The starting design is a 90-residue minibinder that rests its first and third helices against the target, the E9imm peptide from Streptomyces.

Target: MTREEAVRLVQQLMDSSITDEAETSATLDALRVGLGCPHISGYIYWDFTPELTAEKVVARALAYKPIAL

Starting binder: MRNMLIAEAEDLQEGINELEQMVSMLEKAGETDKAASLQTKLDNHRAKYDSDVNELLDAIAAGEEDLTEYSIMLASLLLAMAEVRKEIMN

This is the structural model for those sequences.
Amino acid sequence: MTREEAVRLVQQLMDSSITDEAETSATLDALRVGLGCPHISGYIYWDFTPELTAEKVVARALAYKPIAL
Amino acid sequence: MRNMLIAEAEDLQEGINELEQMVSMLEKAGETDKAASLQTKLDNHRAKYDSDVNELLDAIAAGEEDLTEYSIMLASLLLAMAEVRKEIMN
Repeated sequence: MTREEAVRLVQQLMDSSITDEAETSATLDALRVGLGCPHISGYIYWDFTPELTAEKVVARALAYKPIAL
Repeated sequence: MRNMLIAEAEDLQEGINELEQMVSMLEKAGETDKAASLQTKLDNHRAKYDSDVNELLDAIAAGEEDLTEYSIMLASLLLAMAEVRKEIMN
């Protein structure tokens, strides 16, 4: 998954362009796997920052570091 | 996949908590009828969350390999909670 493809998918979710439950689930799963970040839905839906953009969401997901114990 | 679904469930719980705080702010701002309607929806979503997570945990314990149905159940709840978010922001 390219960065540009991820930004497009996140933008579609942020715009509410995807409203079907199965399509939403598949899109989020593709982002979780493609970006290596299990918290992508939280970054999209539960971040109330007024300047939030799809690019910032993708950048945050790519910076995610799993627990390294 | 189960670890990602558990993380999604955790994020949904945080989302419910955040929405509860925002509905409380609406009530304090004088939007009393709107806050009451949204609180009822959030109470229903919290109950649905508990049921869905229990089903997911049971499926994991039973060793189910295909968790697609549970991923869709969580996405359905996510979209329902996102509608509450939209109503708050309007």

Helix 1 runs from target Arg32 and Pro38 to Trp46 and Phe48. Helix 3 covers target Glu21 to Ser25 and reaches Tyr45, Trp46 and Phe48. All structures, gains, losses and ties here are computed estimates, not measurements. Each variant is made from the parent, the best design so far.

Q: Binder Ser71 hydrogen-bonds to target Ser25 and Asp29. Does Ser71Thr tend to improve or spoil binding?

A: It tends to spoil predicted binding. Threonine keeps the Ser25 bonds but loses Asp29, perhaps because its methyl group reorients the hydroxyl.

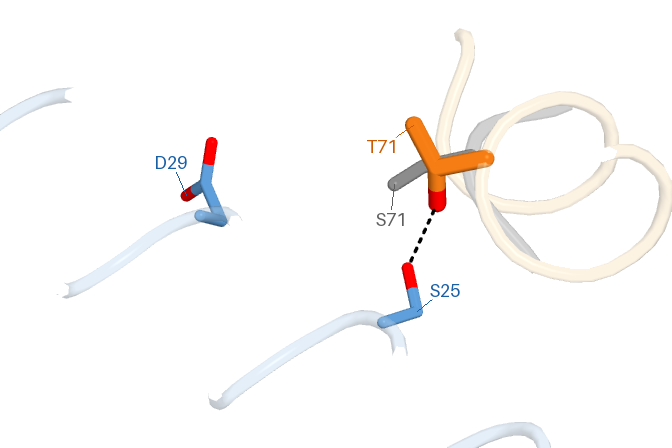
Ser71Thr beside target Ser25 and Asp29, with the old side chain gray, the new orange and target residues blue. Each close-up shows one of several predicted models, with close polar atoms joined by dashes; the text goes by what most predictions agree on, which may be fewer bonds.

Q: Binder Glu8 forms a salt bridge with target Arg32, Ser71 bonds to target Ser25 and Asp29, and Leu79 touches target Glu21 and Thr24. How does Glu8Asp + Ser71Tyr + Leu79Asn change binding?

A: It sharply erodes modelled binding, and no reliable placement emerges. Crowding at 71 or lost hydrophobic contact at 79 could contribute.

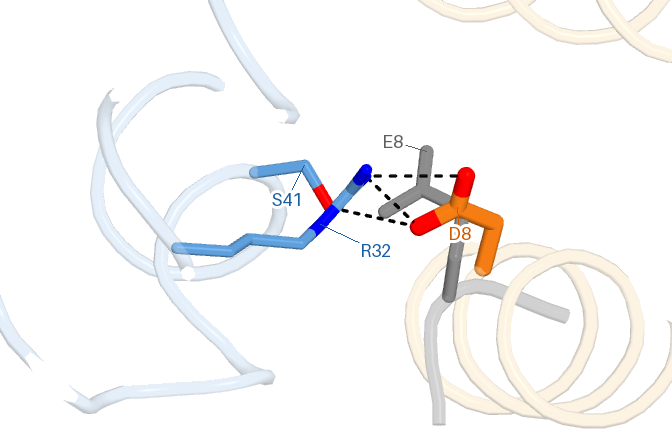
Glu8Asp near target Arg32 and Ser41.

Q: Binder Asp11 bonds to target His39, Ile72 meets target Glu21 and Ala22, and Leu78 lies against target Tyr45 and Trp46. Is binding worse or better with Asp11Gln + Ile72Gln + Leu78Val?

A: Far worse, the prediction says. The binder's position becomes uncertain, and no single mutation can be blamed.

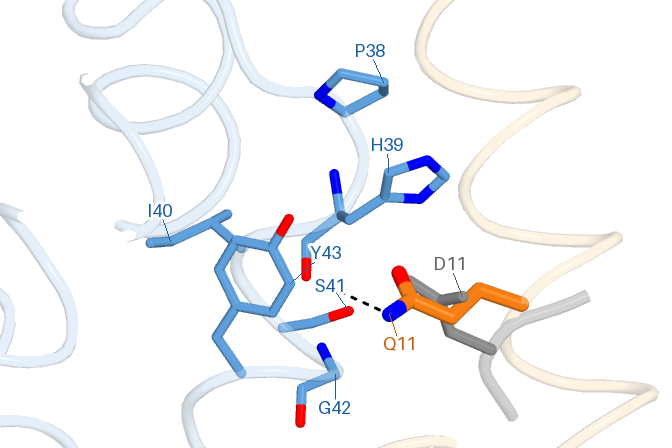
Asp11Gln beside target Pro38 through Tyr43.

Q: Binder Leu19 touches target Trp46, Ile72 meets target Glu21 and Ala22, and Arg85 bonds to the target's Tyr45 backbone. Does Leu19Ala + Ile72Leu + Arg85Asp improve or spoil binding?

A: It is predicted to spoil it badly, leaving no trustworthy arrangement. Smaller alanine may cover Trp46 poorly, and the acidic target may repel aspartate.

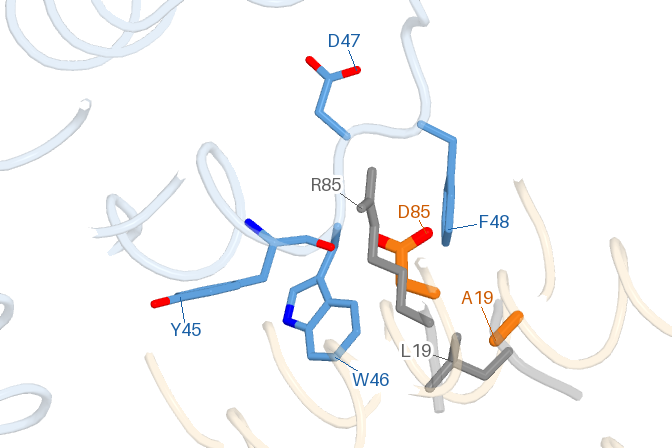
Arg85Asp and Leu19Ala with target Tyr45 through Phe48.

Q: Binder Ala75, in helix 3, sits against target Thr24 and Ser25. What does Ala75Leu do to binding?

A: It leaves computed binding about as is, and the parent stays. Leucine also reaches target Leu28, but binder Asp11 loses packing against target His39 and Gly42, possibly cancelling the gain.

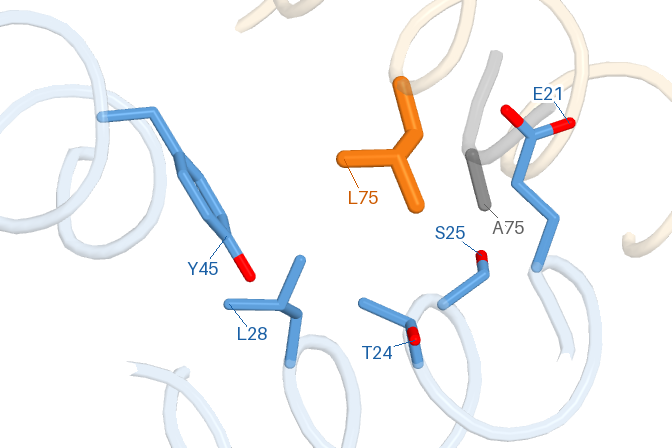
Ala75Leu among target Thr24, Ser25 and Leu28.

Q: Binder Leu19, in helix 1, leans on target Trp46. Does binding get worse or better with Leu19Gly?

A: Worse, by prediction. Glycine makes no lasting target contact, which suggests that leucine's hydrophobic cover of the ring matters. Glycine may also loosen the helix.

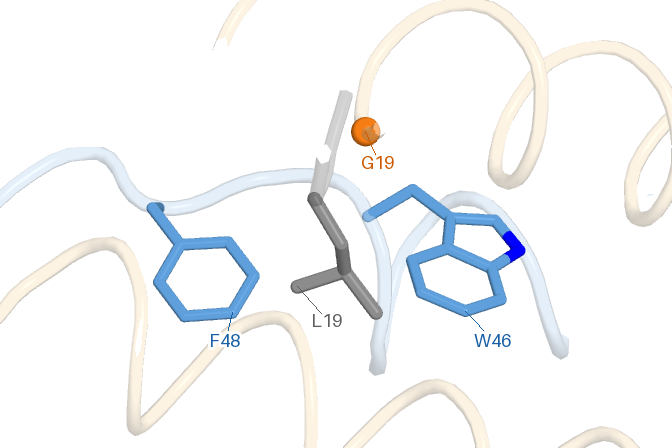
Leu19Gly near target Trp46 and Phe48.

Q: Binder Gly15 grazes target Trp46, Ile72 meets target Glu21 and Ala22, and Arg85 contacts target Tyr45 and Phe48. Does Gly15Trp + Ile72Asn + Arg85Gln help or harm binding?

A: It is expected to harm it. The complex is too uncertain for contacts to explain why, though tryptophan may be too bulky at 15.

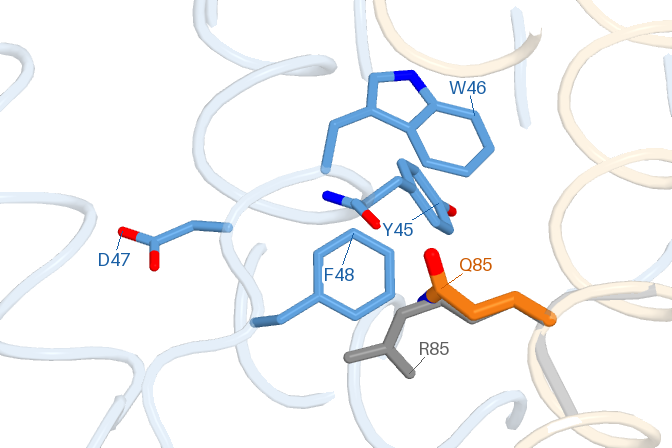
Arg85Gln, overlaid on the parent's pose, with target Tyr45 through Phe48.

Q: Binder Glu8 pairs with target Arg32 and hydrogen-bonds to target Ser41. How does Glu8Pro change binding?

A: Predicted binding stays much the same, so the parent remains. Proline gives up both polar links but nestles against target Arg32 and Pro38, which may compensate.

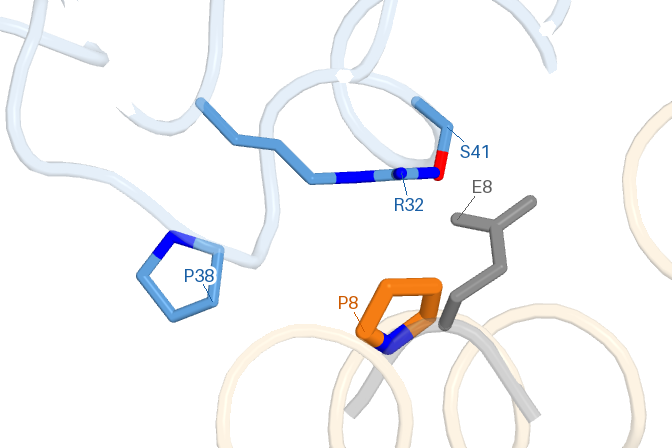
Glu8Pro with target Arg32, Pro38 and Ser41.

Q: Binder Ala7, early in helix 1, touches target Pro38. Is binding worse or better with Ala7Gly?

A: Worse, as modelled. The Pro38 contact goes, as do distant hydrogen bonds from binder Arg85 and Lys86. Alanine's methyl group probably helps seat and stiffen the helix.

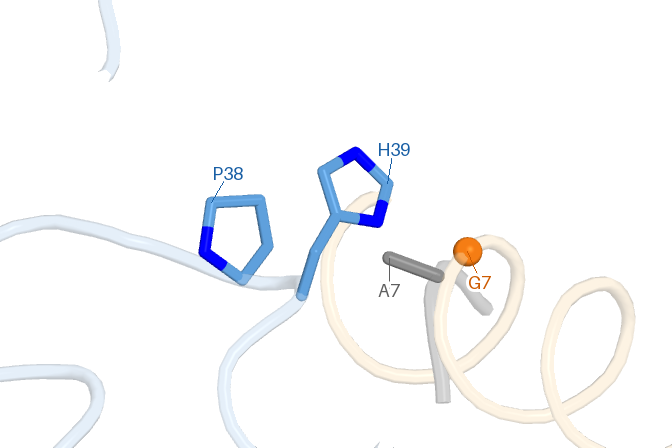
Ala7Gly beside target Pro38 and His39.

Q: Binder Leu19 covers part of target Trp46. Does Leu19Asn tend to improve or spoil binding?

A: It tends to spoil computed binding. Polar asparagine only brushes the ring. Together with the glycine variant, this suggests that position 19 needs a sizeable hydrophobic side chain.

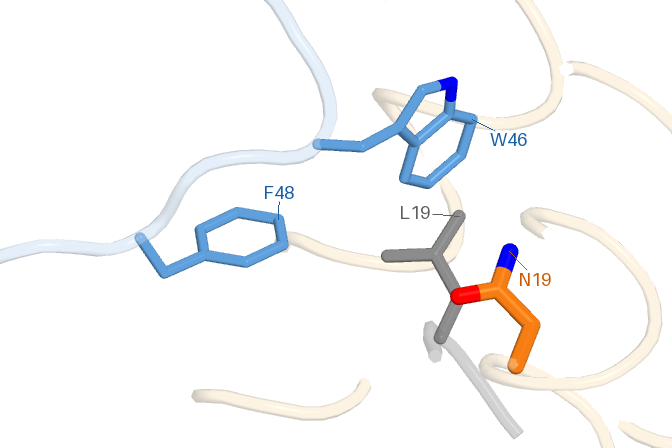
Leu19Asn near target Trp46 and Phe48.

Q: Binder Leu78, in helix 3, fits against target Tyr45 and Trp46. What does Leu78Tyr do to binding?

A: It severely erodes predicted binding, and the binder finds no convincing seat. The space probably suits leucine but cannot take a larger, rigid ring with a polar tip.

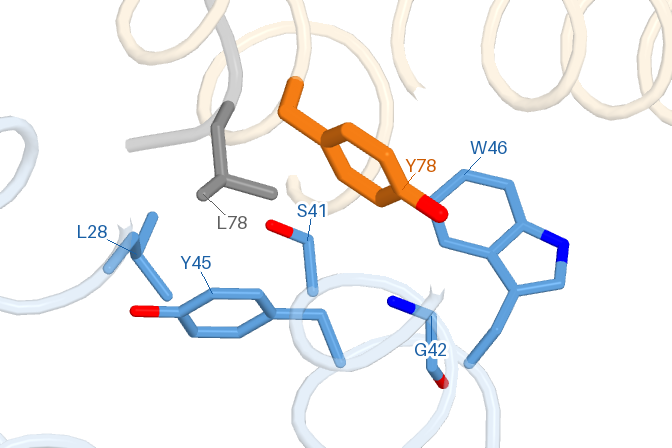
Leu78Tyr among target Leu28, Ser41, Gly42, Tyr45 and Trp46.

Q: Binder Glu18, in helix 1, rests on target Phe48. Does binding get worse or better with Glu18Lys?

A: Far better, by prediction, and this becomes the parent. Lysine lies along target Trp46 and Phe48 and hydrogen-bonds to the Trp46 backbone. Its amine can donate to a carbonyl, as a carboxylate cannot, and its charge probably suits the acidic target. Binder Asp11 also gains bonds to target Gly42 and Trp46, while binder Ser71 keeps only its side-chain bond to target Ser25.

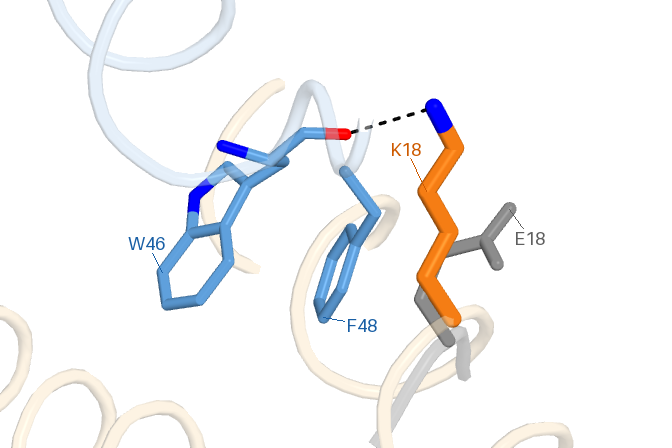
Glu18Lys beside target Trp46 and Phe48.

Q: Binder Lys18, Leu19 and Met22 together cover target Trp46 and Phe48. Does Lys18Val + Leu19Tyr + Met22Ile improve or spoil binding?

A: It is expected to spoil it greatly. Each new residue still touches one of those rings, but valine loses lysine's bond and packing with Trp46. That is a plausible cause, though the other mutations may contribute.

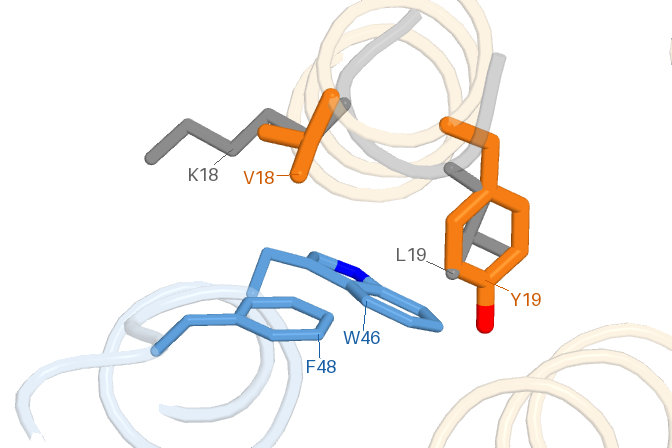
Lys18Val and Leu19Tyr with target Trp46 and Phe48.

Q: Binder Arg85, late in helix 3, bonds to the target's Tyr45 backbone and touches its Trp46 and Phe48. How does Arg85Lys change binding?

A: It boosts modelled binding and is carried forward. Lysine keeps the positive charge and the same contacts, so these do not explain the gain.

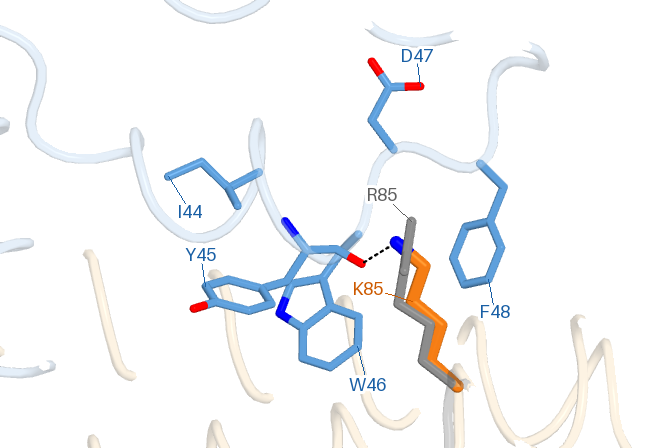
Arg85Lys beside target Ile44 through Phe48.

Q: Binder Asp11 bonds to target His39, Gly42 and Trp46, while binder Ile72 and Ser76 both meet target Glu21. Is binding worse or better with Asp11Thr + Ile72Met + Ser76His?

A: Worse, as computed. Methionine keeps isoleucine's contacts and histidine adds a hydrogen bond to Glu21, but threonine hardly reaches aspartate's partners. Losing that network probably outweighs the new bond.

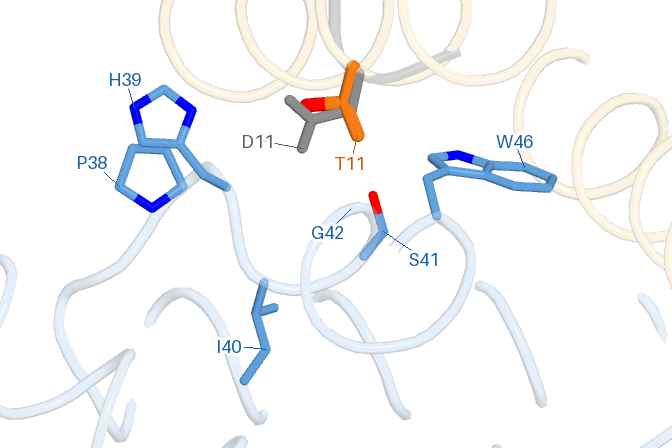
Asp11Thr near target His39, Ser41, Gly42 and Trp46.

Q: Binder Ile16 and Glu69 make no lasting target contact, while Ser76 touches target Glu21. Does Ile16Leu + Glu69Lys + Ser76Gly help or harm binding?

A: It helps predicted binding, and all three mutations join the parent. Leu16 and Lys69 stay off the interface and Gly76 only skims Glu21, so contacts offer no explanation. A better charge match is possible, but no mutation can take the credit alone.

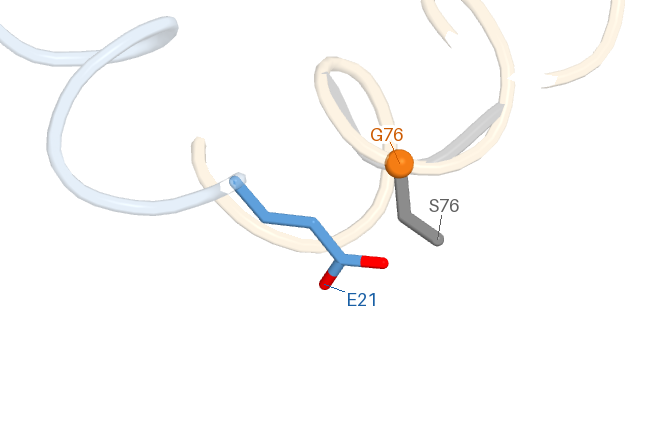
Ser76Gly beside target Glu21.

Q: Binder Ser24, in helix 1, has no regular partner on the target. What does Ser24Ala do to binding?

A: It leaves expected binding essentially as is, and is not kept. Alanine also stays clear of the target, which probably explains the tie.

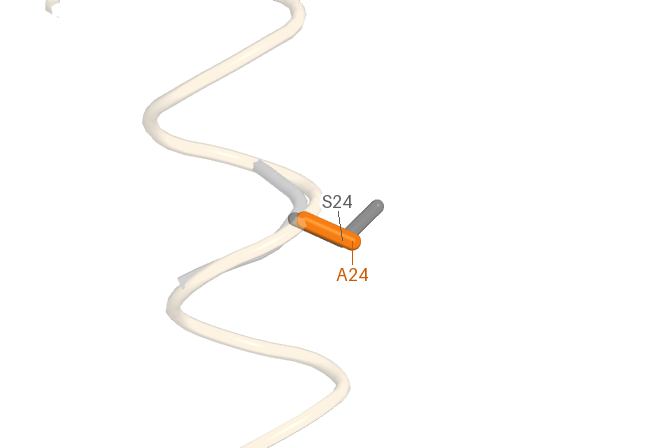
Ser24Ala, with no target residue close enough to draw.

The best design is Ile16Leu + Glu18Lys + Glu69Lys + Ser76Gly + Arg85Lys. It is predicted to bind far better than the start, with a confidently modelled interface.

Final binder: MRNMLIAEAEDLQEGLNKLEQMVSMLEKAGETDKAASLQTKLDNHRAKYDSDVNELLDAIAAGEEDLTKYSIMLAGLLLAMAEVKKEIMN

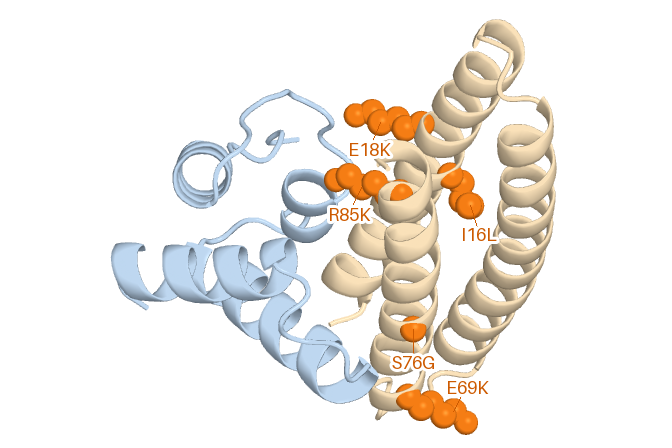
The final complex, with the target pale blue, the binder pale orange and mutated side chains as orange spheres.

The predictions favor a binder that surrounds target Tyr45, Trp46 and Phe48 with both helices. Lysines at binder positions 18 and 85 suit this patch, laying their hydrocarbon stems against the rings while bonding to the target backbone. Leucine is favored at 19 and 78, with Met22 and Met81 adding hydrophobic cover. Near target Pro38 to Gly42, the models favor alanine at binder position 7 and probably aspartate at 11, although the latter is never changed alone. At 71, facing target Ser25, serine fares better than threonine.

Binder positions 8, 24 and 75 tolerate the single mutations tried, and an added contact need not improve predicted binding. The predictions argue against glycine at 7, glycine or asparagine at 19, tyrosine at 78, and negative charge at 18 and possibly 85.